# Fitting a minibinder to a BadM/Rrf2 family regulator

The starting design is a 75-residue minibinder that lays its second and third helices against the target, a BadM/Rrf2 family transcriptional regulator from Desulfonatronovibrionaceae. Every structure and binding effect described here comes from prediction, not measurement.

Target sequence: MKLSTTIRYGTRLMLDMAEHNETGPIRIKTIAQRQGISEKYLEKIVRLLRKAGLVDGLRGPGGGYVLAVPPEKITMGAILEAVQGRIELCPCLGEPEHCEKHMYCKTRMVWNDINAAVSSRLHSITLADLRDSTCPVDTKEVH

Starting design: PSDSEIYRRLLDILRRLLARVPADSDDDAYLQYLQRMLRRNGPDEIVLRYVVRNLRRFMERNGIEDDFDIDDLFQ

Helix 2 crosses the target's strand residues D56, L58 and V66, while helix 3 covers the target's P70–K73 loop and reaches target N21 and E22. Below, residues belong to the binder unless marked as the target's. Each candidate is made from the running best and compared with it.

## Helix 3 and its neighbours

Q: Y50 hydrogen-bonds to target N21 and rests on target P70 and P71. R53 forms a salt bridge with target E72, near the like-charged target R131. Is Y50Q+R53H a stronger or weaker binder than the running best?

A: Much weaker, as predicted, with no reliable binding pose. Losing an aromatic ring against the prolines may matter, but the two mutations cannot be separated here.

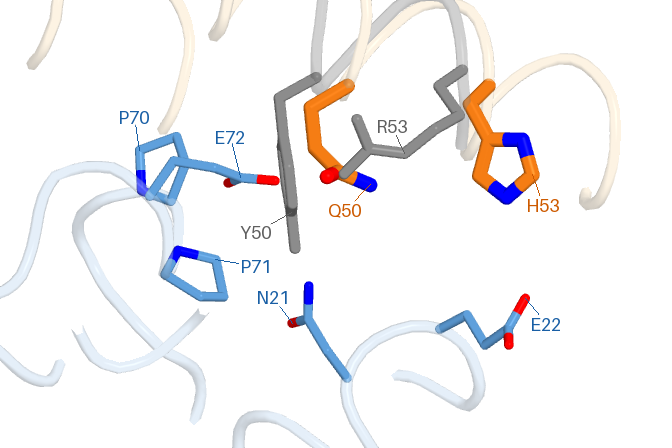
Y50Q+R53H near target N21, E22, P70, P71 and E72, with old side chains gray, new ones orange and target residues blue. Throughout, dashed lines are the polar contacts of just the one model drawn; the text follows the consensus of the predictions, so the two can differ.

Q: D44, in the loop before helix 3, forms a salt bridge with target K73. With D44P, is binding tightened or loosened?

A: Greatly loosened in the prediction, which finds no convincing pose. Proline removes the charge and restricts the backbone, and either could be responsible.

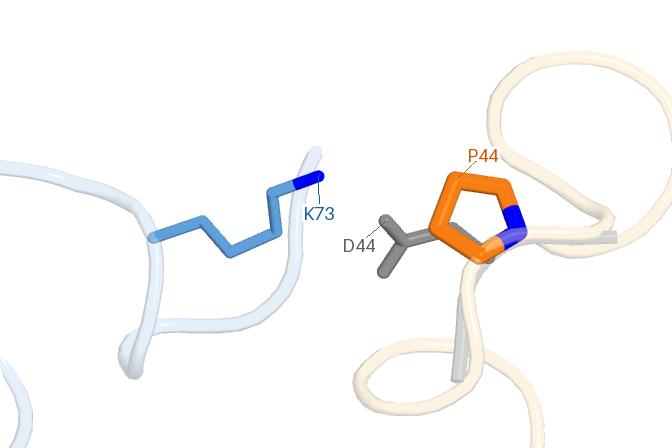
D44P beside target K73, overlaid on the earlier design's pose.

Q: Y33 hydrogen-bonds to target N21 and touches target V66, while V47 lies against target P70. Would ordering Y33L+V47W give me a better binder?

A: No, a predicted equivalent. The pose shifts, with L33 meeting target L58 and V66, and W47 meeting target V69, P70 and K73. This packing may offset losses that include R36's salt bridge to target D56.

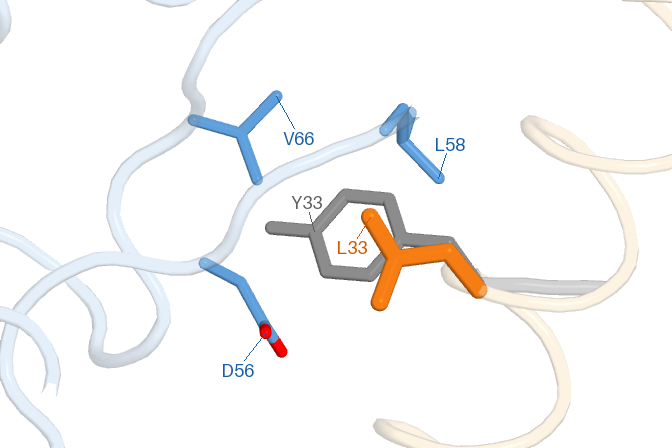
Y33L near target D56, L58 and V66, with the old binder overlaid on the new pose.

## Charged side chains along the interface

Q: R40, on helix 2, only grazes target D56. Which describes R40L, stronger or weaker?

A: Weaker, by prediction. L40 keeps no steady hold on the target, but so faint an original contact does not explain the drop.

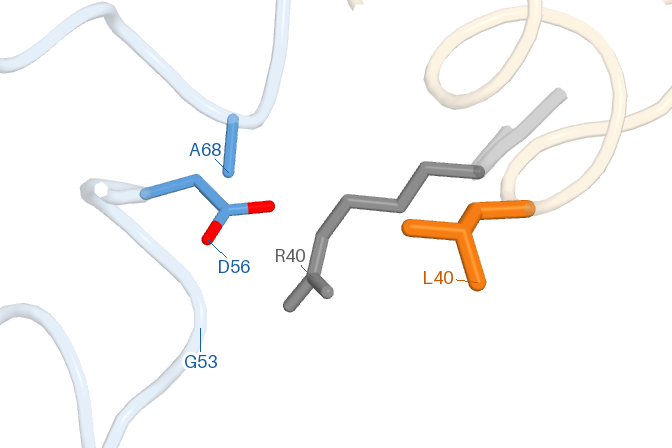
R40L near target G53, D56 and A68.

Q: R40 skims target D56, and D44 pairs with target K73. Does R40Q+D44W tighten or loosen binding?

A: The prediction is far looser, without a trustworthy pose. The lost acid at 44 is a plausible cause, though R40Q may contribute.

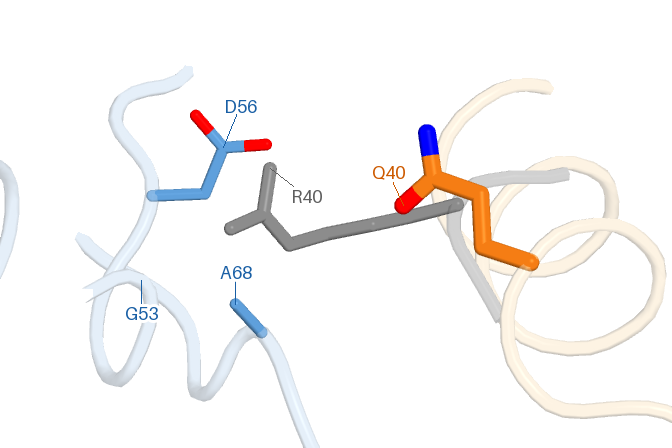
R40Q near target G53, D56 and A68.

Q: Loop residue D24 touches target P61, and R57 on helix 3 forms a salt bridge with target E22. Would D24F+R57E be a better binder to order?

A: No, it is expected to bind equivalently. F24 still touches target P61, while E57 loses contact. Either the salt bridge is dispensable or the phenylalanine compensates.

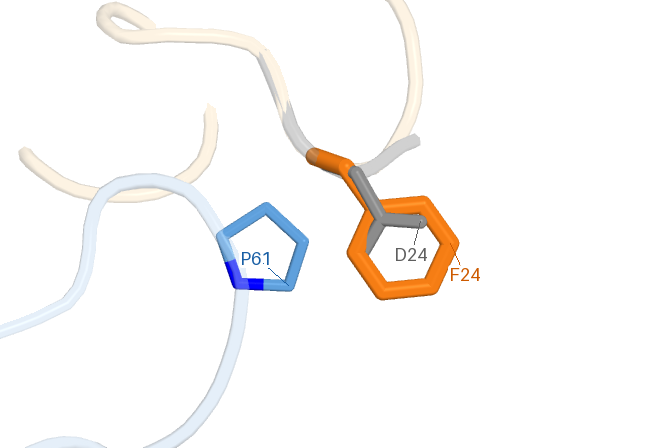
D24F beside target P61.

Q: R36 forms a salt bridge with target D56, hydrogen-bonds to the target G57 backbone and touches target L58. I46, on helix 3, lies against target E72 and K73. Is R36K+I46V stronger or weaker?

A: Stronger in the prediction, so it becomes the running best. K36 keeps the salt bridge and hydrogen bond, V46 touches target K73, and M37 gains target L67. The shorter side chains may let the helices settle better, but neither earns the credit alone.

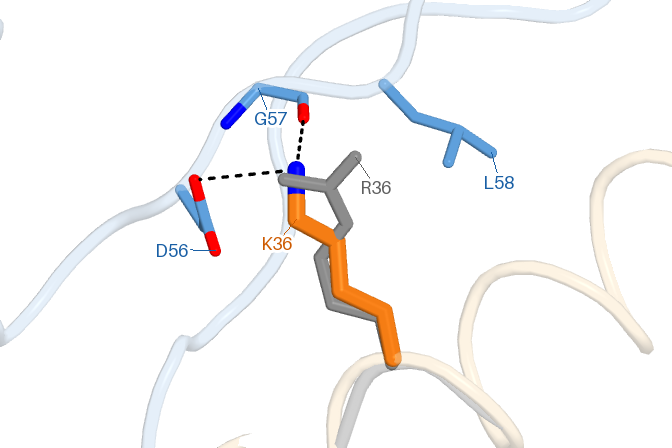
R36K near target D56, G57 and L58.

Q: K36 now holds target D56 and the target G57 backbone. With K36N, is binding tightened or loosened?

A: Sharply loosened, the prediction says. N36 has no steady contact, and A29, Y33 and M37 each lose some packing. Asparagine is probably too short and too neutral to engage the target's acid.

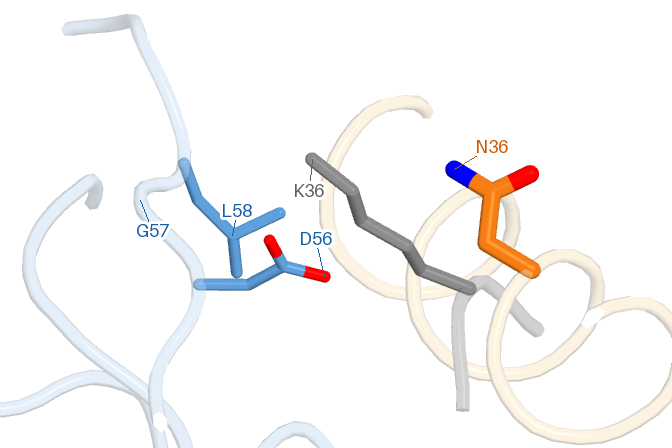
K36N near target D56, G57 and L58.

Q: In the running best, R40 pairs with target D56 and touches target A68, while R53 pairs with target E72 near target R131. Would ordering R40G+R53L give me a better binder?

A: No, an equivalent one by prediction. Neither new residue holds the target, so these salt bridges seem expendable, although relieving repulsion from target R131 could mask a cost.

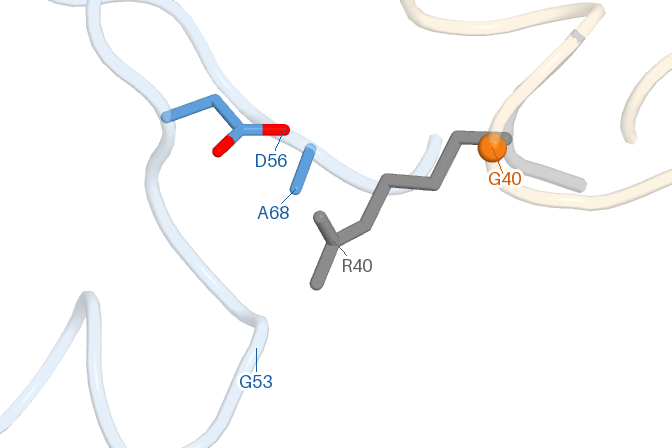
R40G near target G53, D56 and A68.

## Facing the target's loops

Q: A29, on helix 2, sits against target P25 and G62. Y50 bonds to target N21 and covers target P70 and P71. Is A29V+Y50F stronger or weaker?

A: Far weaker, as computed. F50 keeps the prolines but cannot make the hydrogen bond. V29 touches only target P25, and D24 leaves target P61. Crowding by the branched valine or the missing hydroxyl could be responsible.

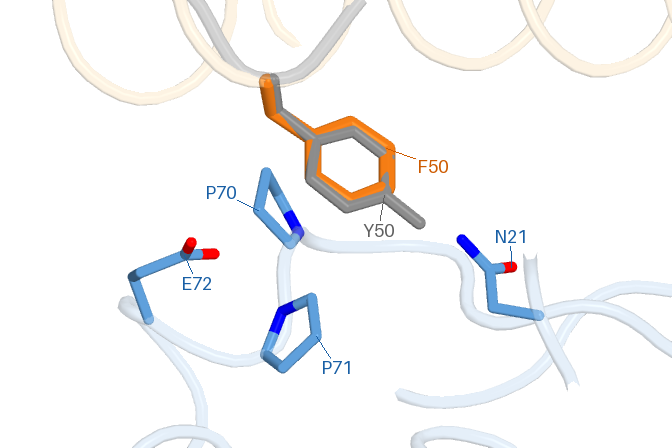
Y50F near target N21, P70, P71 and E72.

Q: N41, late in helix 2, hydrogen-bonds to the target A68 backbone. Does N41G tighten or loosen binding?

A: Predicted binding tightens, making this the running best. G41 has no steady contact, but D26 now packs against target P61 and G62 and bonds to the latter's backbone, displacing contacts from D24 and A29. Glycine may ease the turn out of the helix and let it reseat.

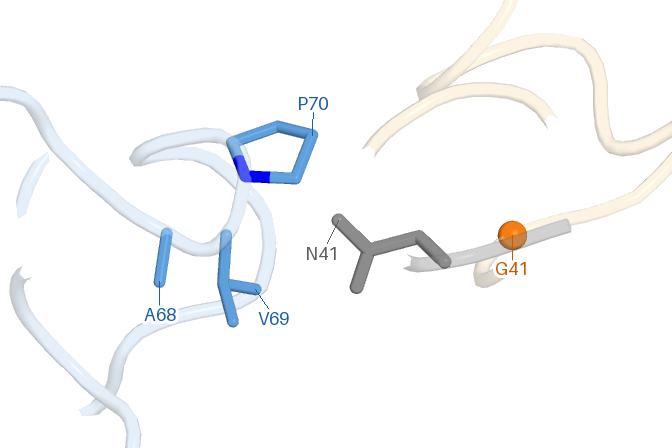
N41G near target A68, V69 and P70.

Q: V46 rests against target E72 and K73. Would V46H give me a better binder?

A: No, the predicted binding is about the same. H46 touches the same residues, suggesting that this spot accepts a polar ring too.

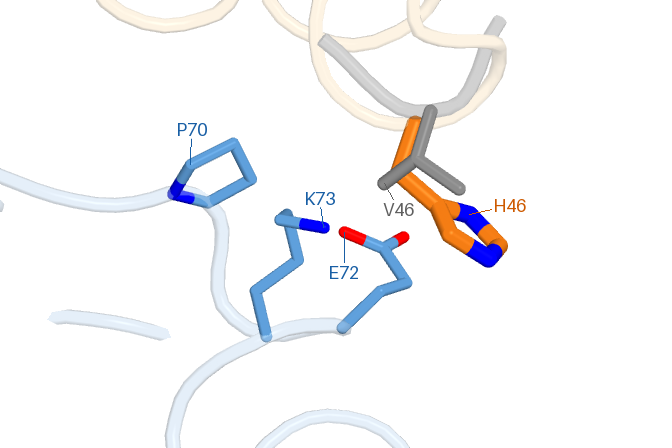
V46H near target P70, E72 and K73.

Q: R40 now only brushes target D56 and A68. Is R40Y stronger or weaker?

A: Neither, according to the prediction. Y40 makes no lasting contact, and there was apparently little to lose.

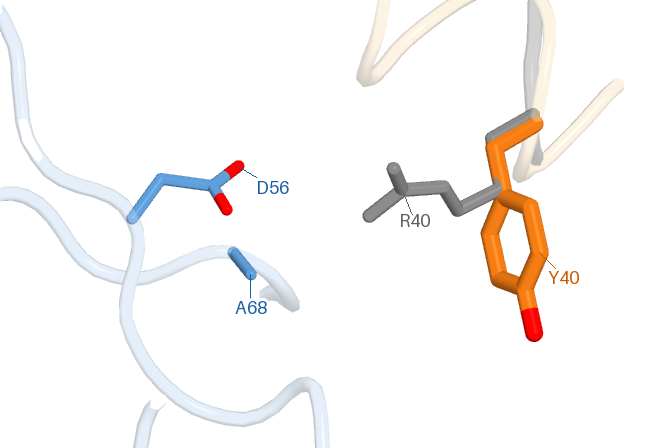
R40Y near target D56 and A68.

Q: Y50 still bonds to target N21 and covers target P70 and P71. With Y50F alone, is binding tightened or loosened?

A: Seemingly neither, in the prediction. F50 preserves the packing, and N54 picks up a hydrogen bond to target N21. This casts suspicion on A29V in the earlier pair, though the running best has since changed.

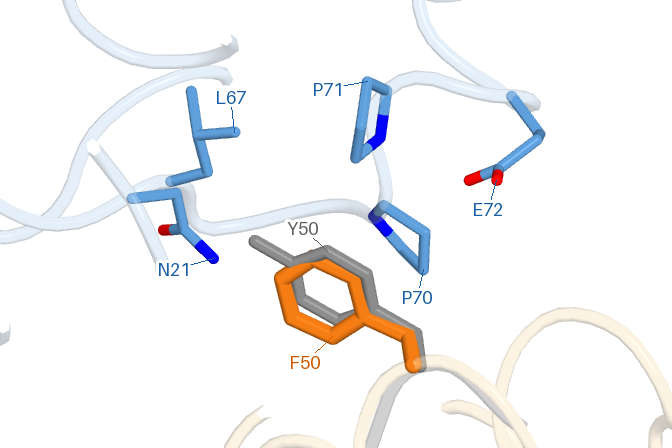
Y50F near target N21, L67, P70, P71 and E72.

Q: A29 now makes only faint contact with target L58. Would ordering A29N give me a better binder?

A: Yes, a better predicted binder, and the new running best. N29 hydrogen-bonds to the target R59 backbone. Its amide probably suits this loop because it can pair with exposed backbone, which alanine's methyl group cannot.

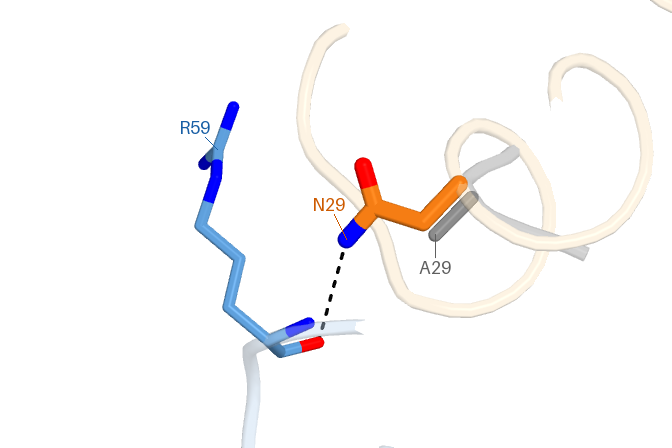
A29N beside target R59.

## Beside target D56 and K73

Q: K36 now just grazes target D56. Is K36R stronger or weaker?

A: Neither; it is modelled as equivalent. R36 lightly touches target D56 and L58, so either long, positive side chain seems to serve.

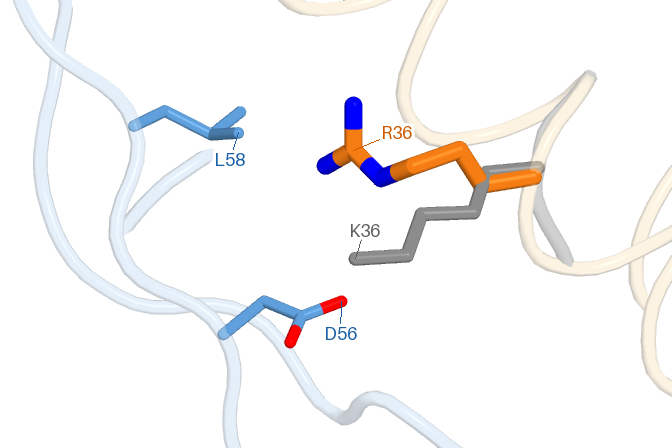
K36R near target D56 and L58.

Q: Starting from that same light contact with target D56, does K36L tighten or loosen binding?

A: It loosens predicted binding greatly. L36 makes no steady contact, and R40 loses a hydrogen bond to the target A68 backbone. Taken with the asparagine result, this suggests that positive charge matters here even without close contact.

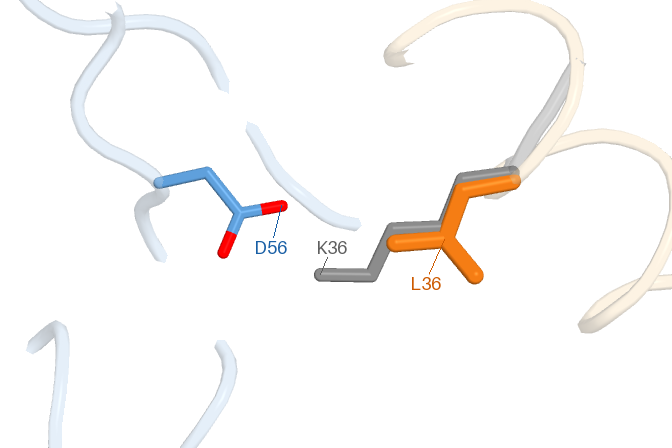
K36L beside target D56.

Q: D44 retains its salt bridge with target K73. Would D44Y be a better binder to order?

A: No, a far worse one by prediction, with no dependable pose. Every candidate lacking this aspartate fares similarly, which points to its charge or its role in shaping the loop.

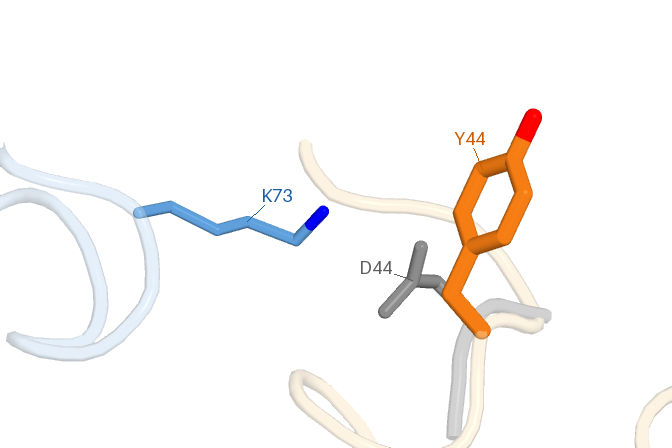
D44Y beside target K73, overlaid on the earlier design's pose.

Q: V46 now touches target P70, E72 and K73. Is V46I stronger or weaker?

A: Neither, as computed. I46 keeps those contacts, so the extra methyl group appears to matter little.

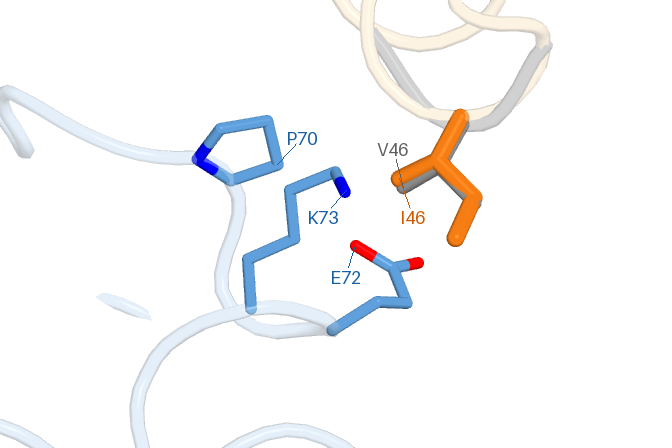
V46I near target P70, E72 and K73.

## The whole interface

The overall best carries A29N+R36K+N41G+I46V. It is predicted to bind far better than the starting design, with a confidently modelled interface.

Final design: PSDSEIYRRLLDILRRLLARVPADSDDDNYLQYLQKMLRRGGPDEVVLRYVVRNLRRFMERNGIEDDFDIDDLFQ

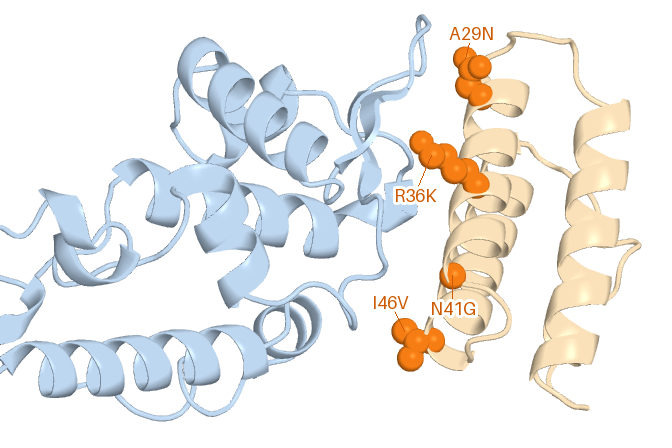
The final complex, with the target pale blue, the binder pale orange and side chains that differ from the start as orange spheres.

The predictions favor aspartate at 44 facing target K73, lysine or arginine at 36 near target D56, and an aromatic ring at 50 over target P70 and P71. They also favor asparagine at 29 for the target R59 backbone, and glycine at 41, with D26 then reaching target P61 and G62. Y33 on target L58 and V66, M37 on target A68–P70 and V47 on target P70 supply nonpolar packing, though none is tested alone. Position 46 accepts valine, isoleucine or histidine, and the salt bridges from 40, 53 and 57 appear negotiable.

The predictions argue against proline or aromatics at 44, neutral replacements at 36, leucine at 40 and, less certainly, valine at 29 and the Y50Q+R53H pair.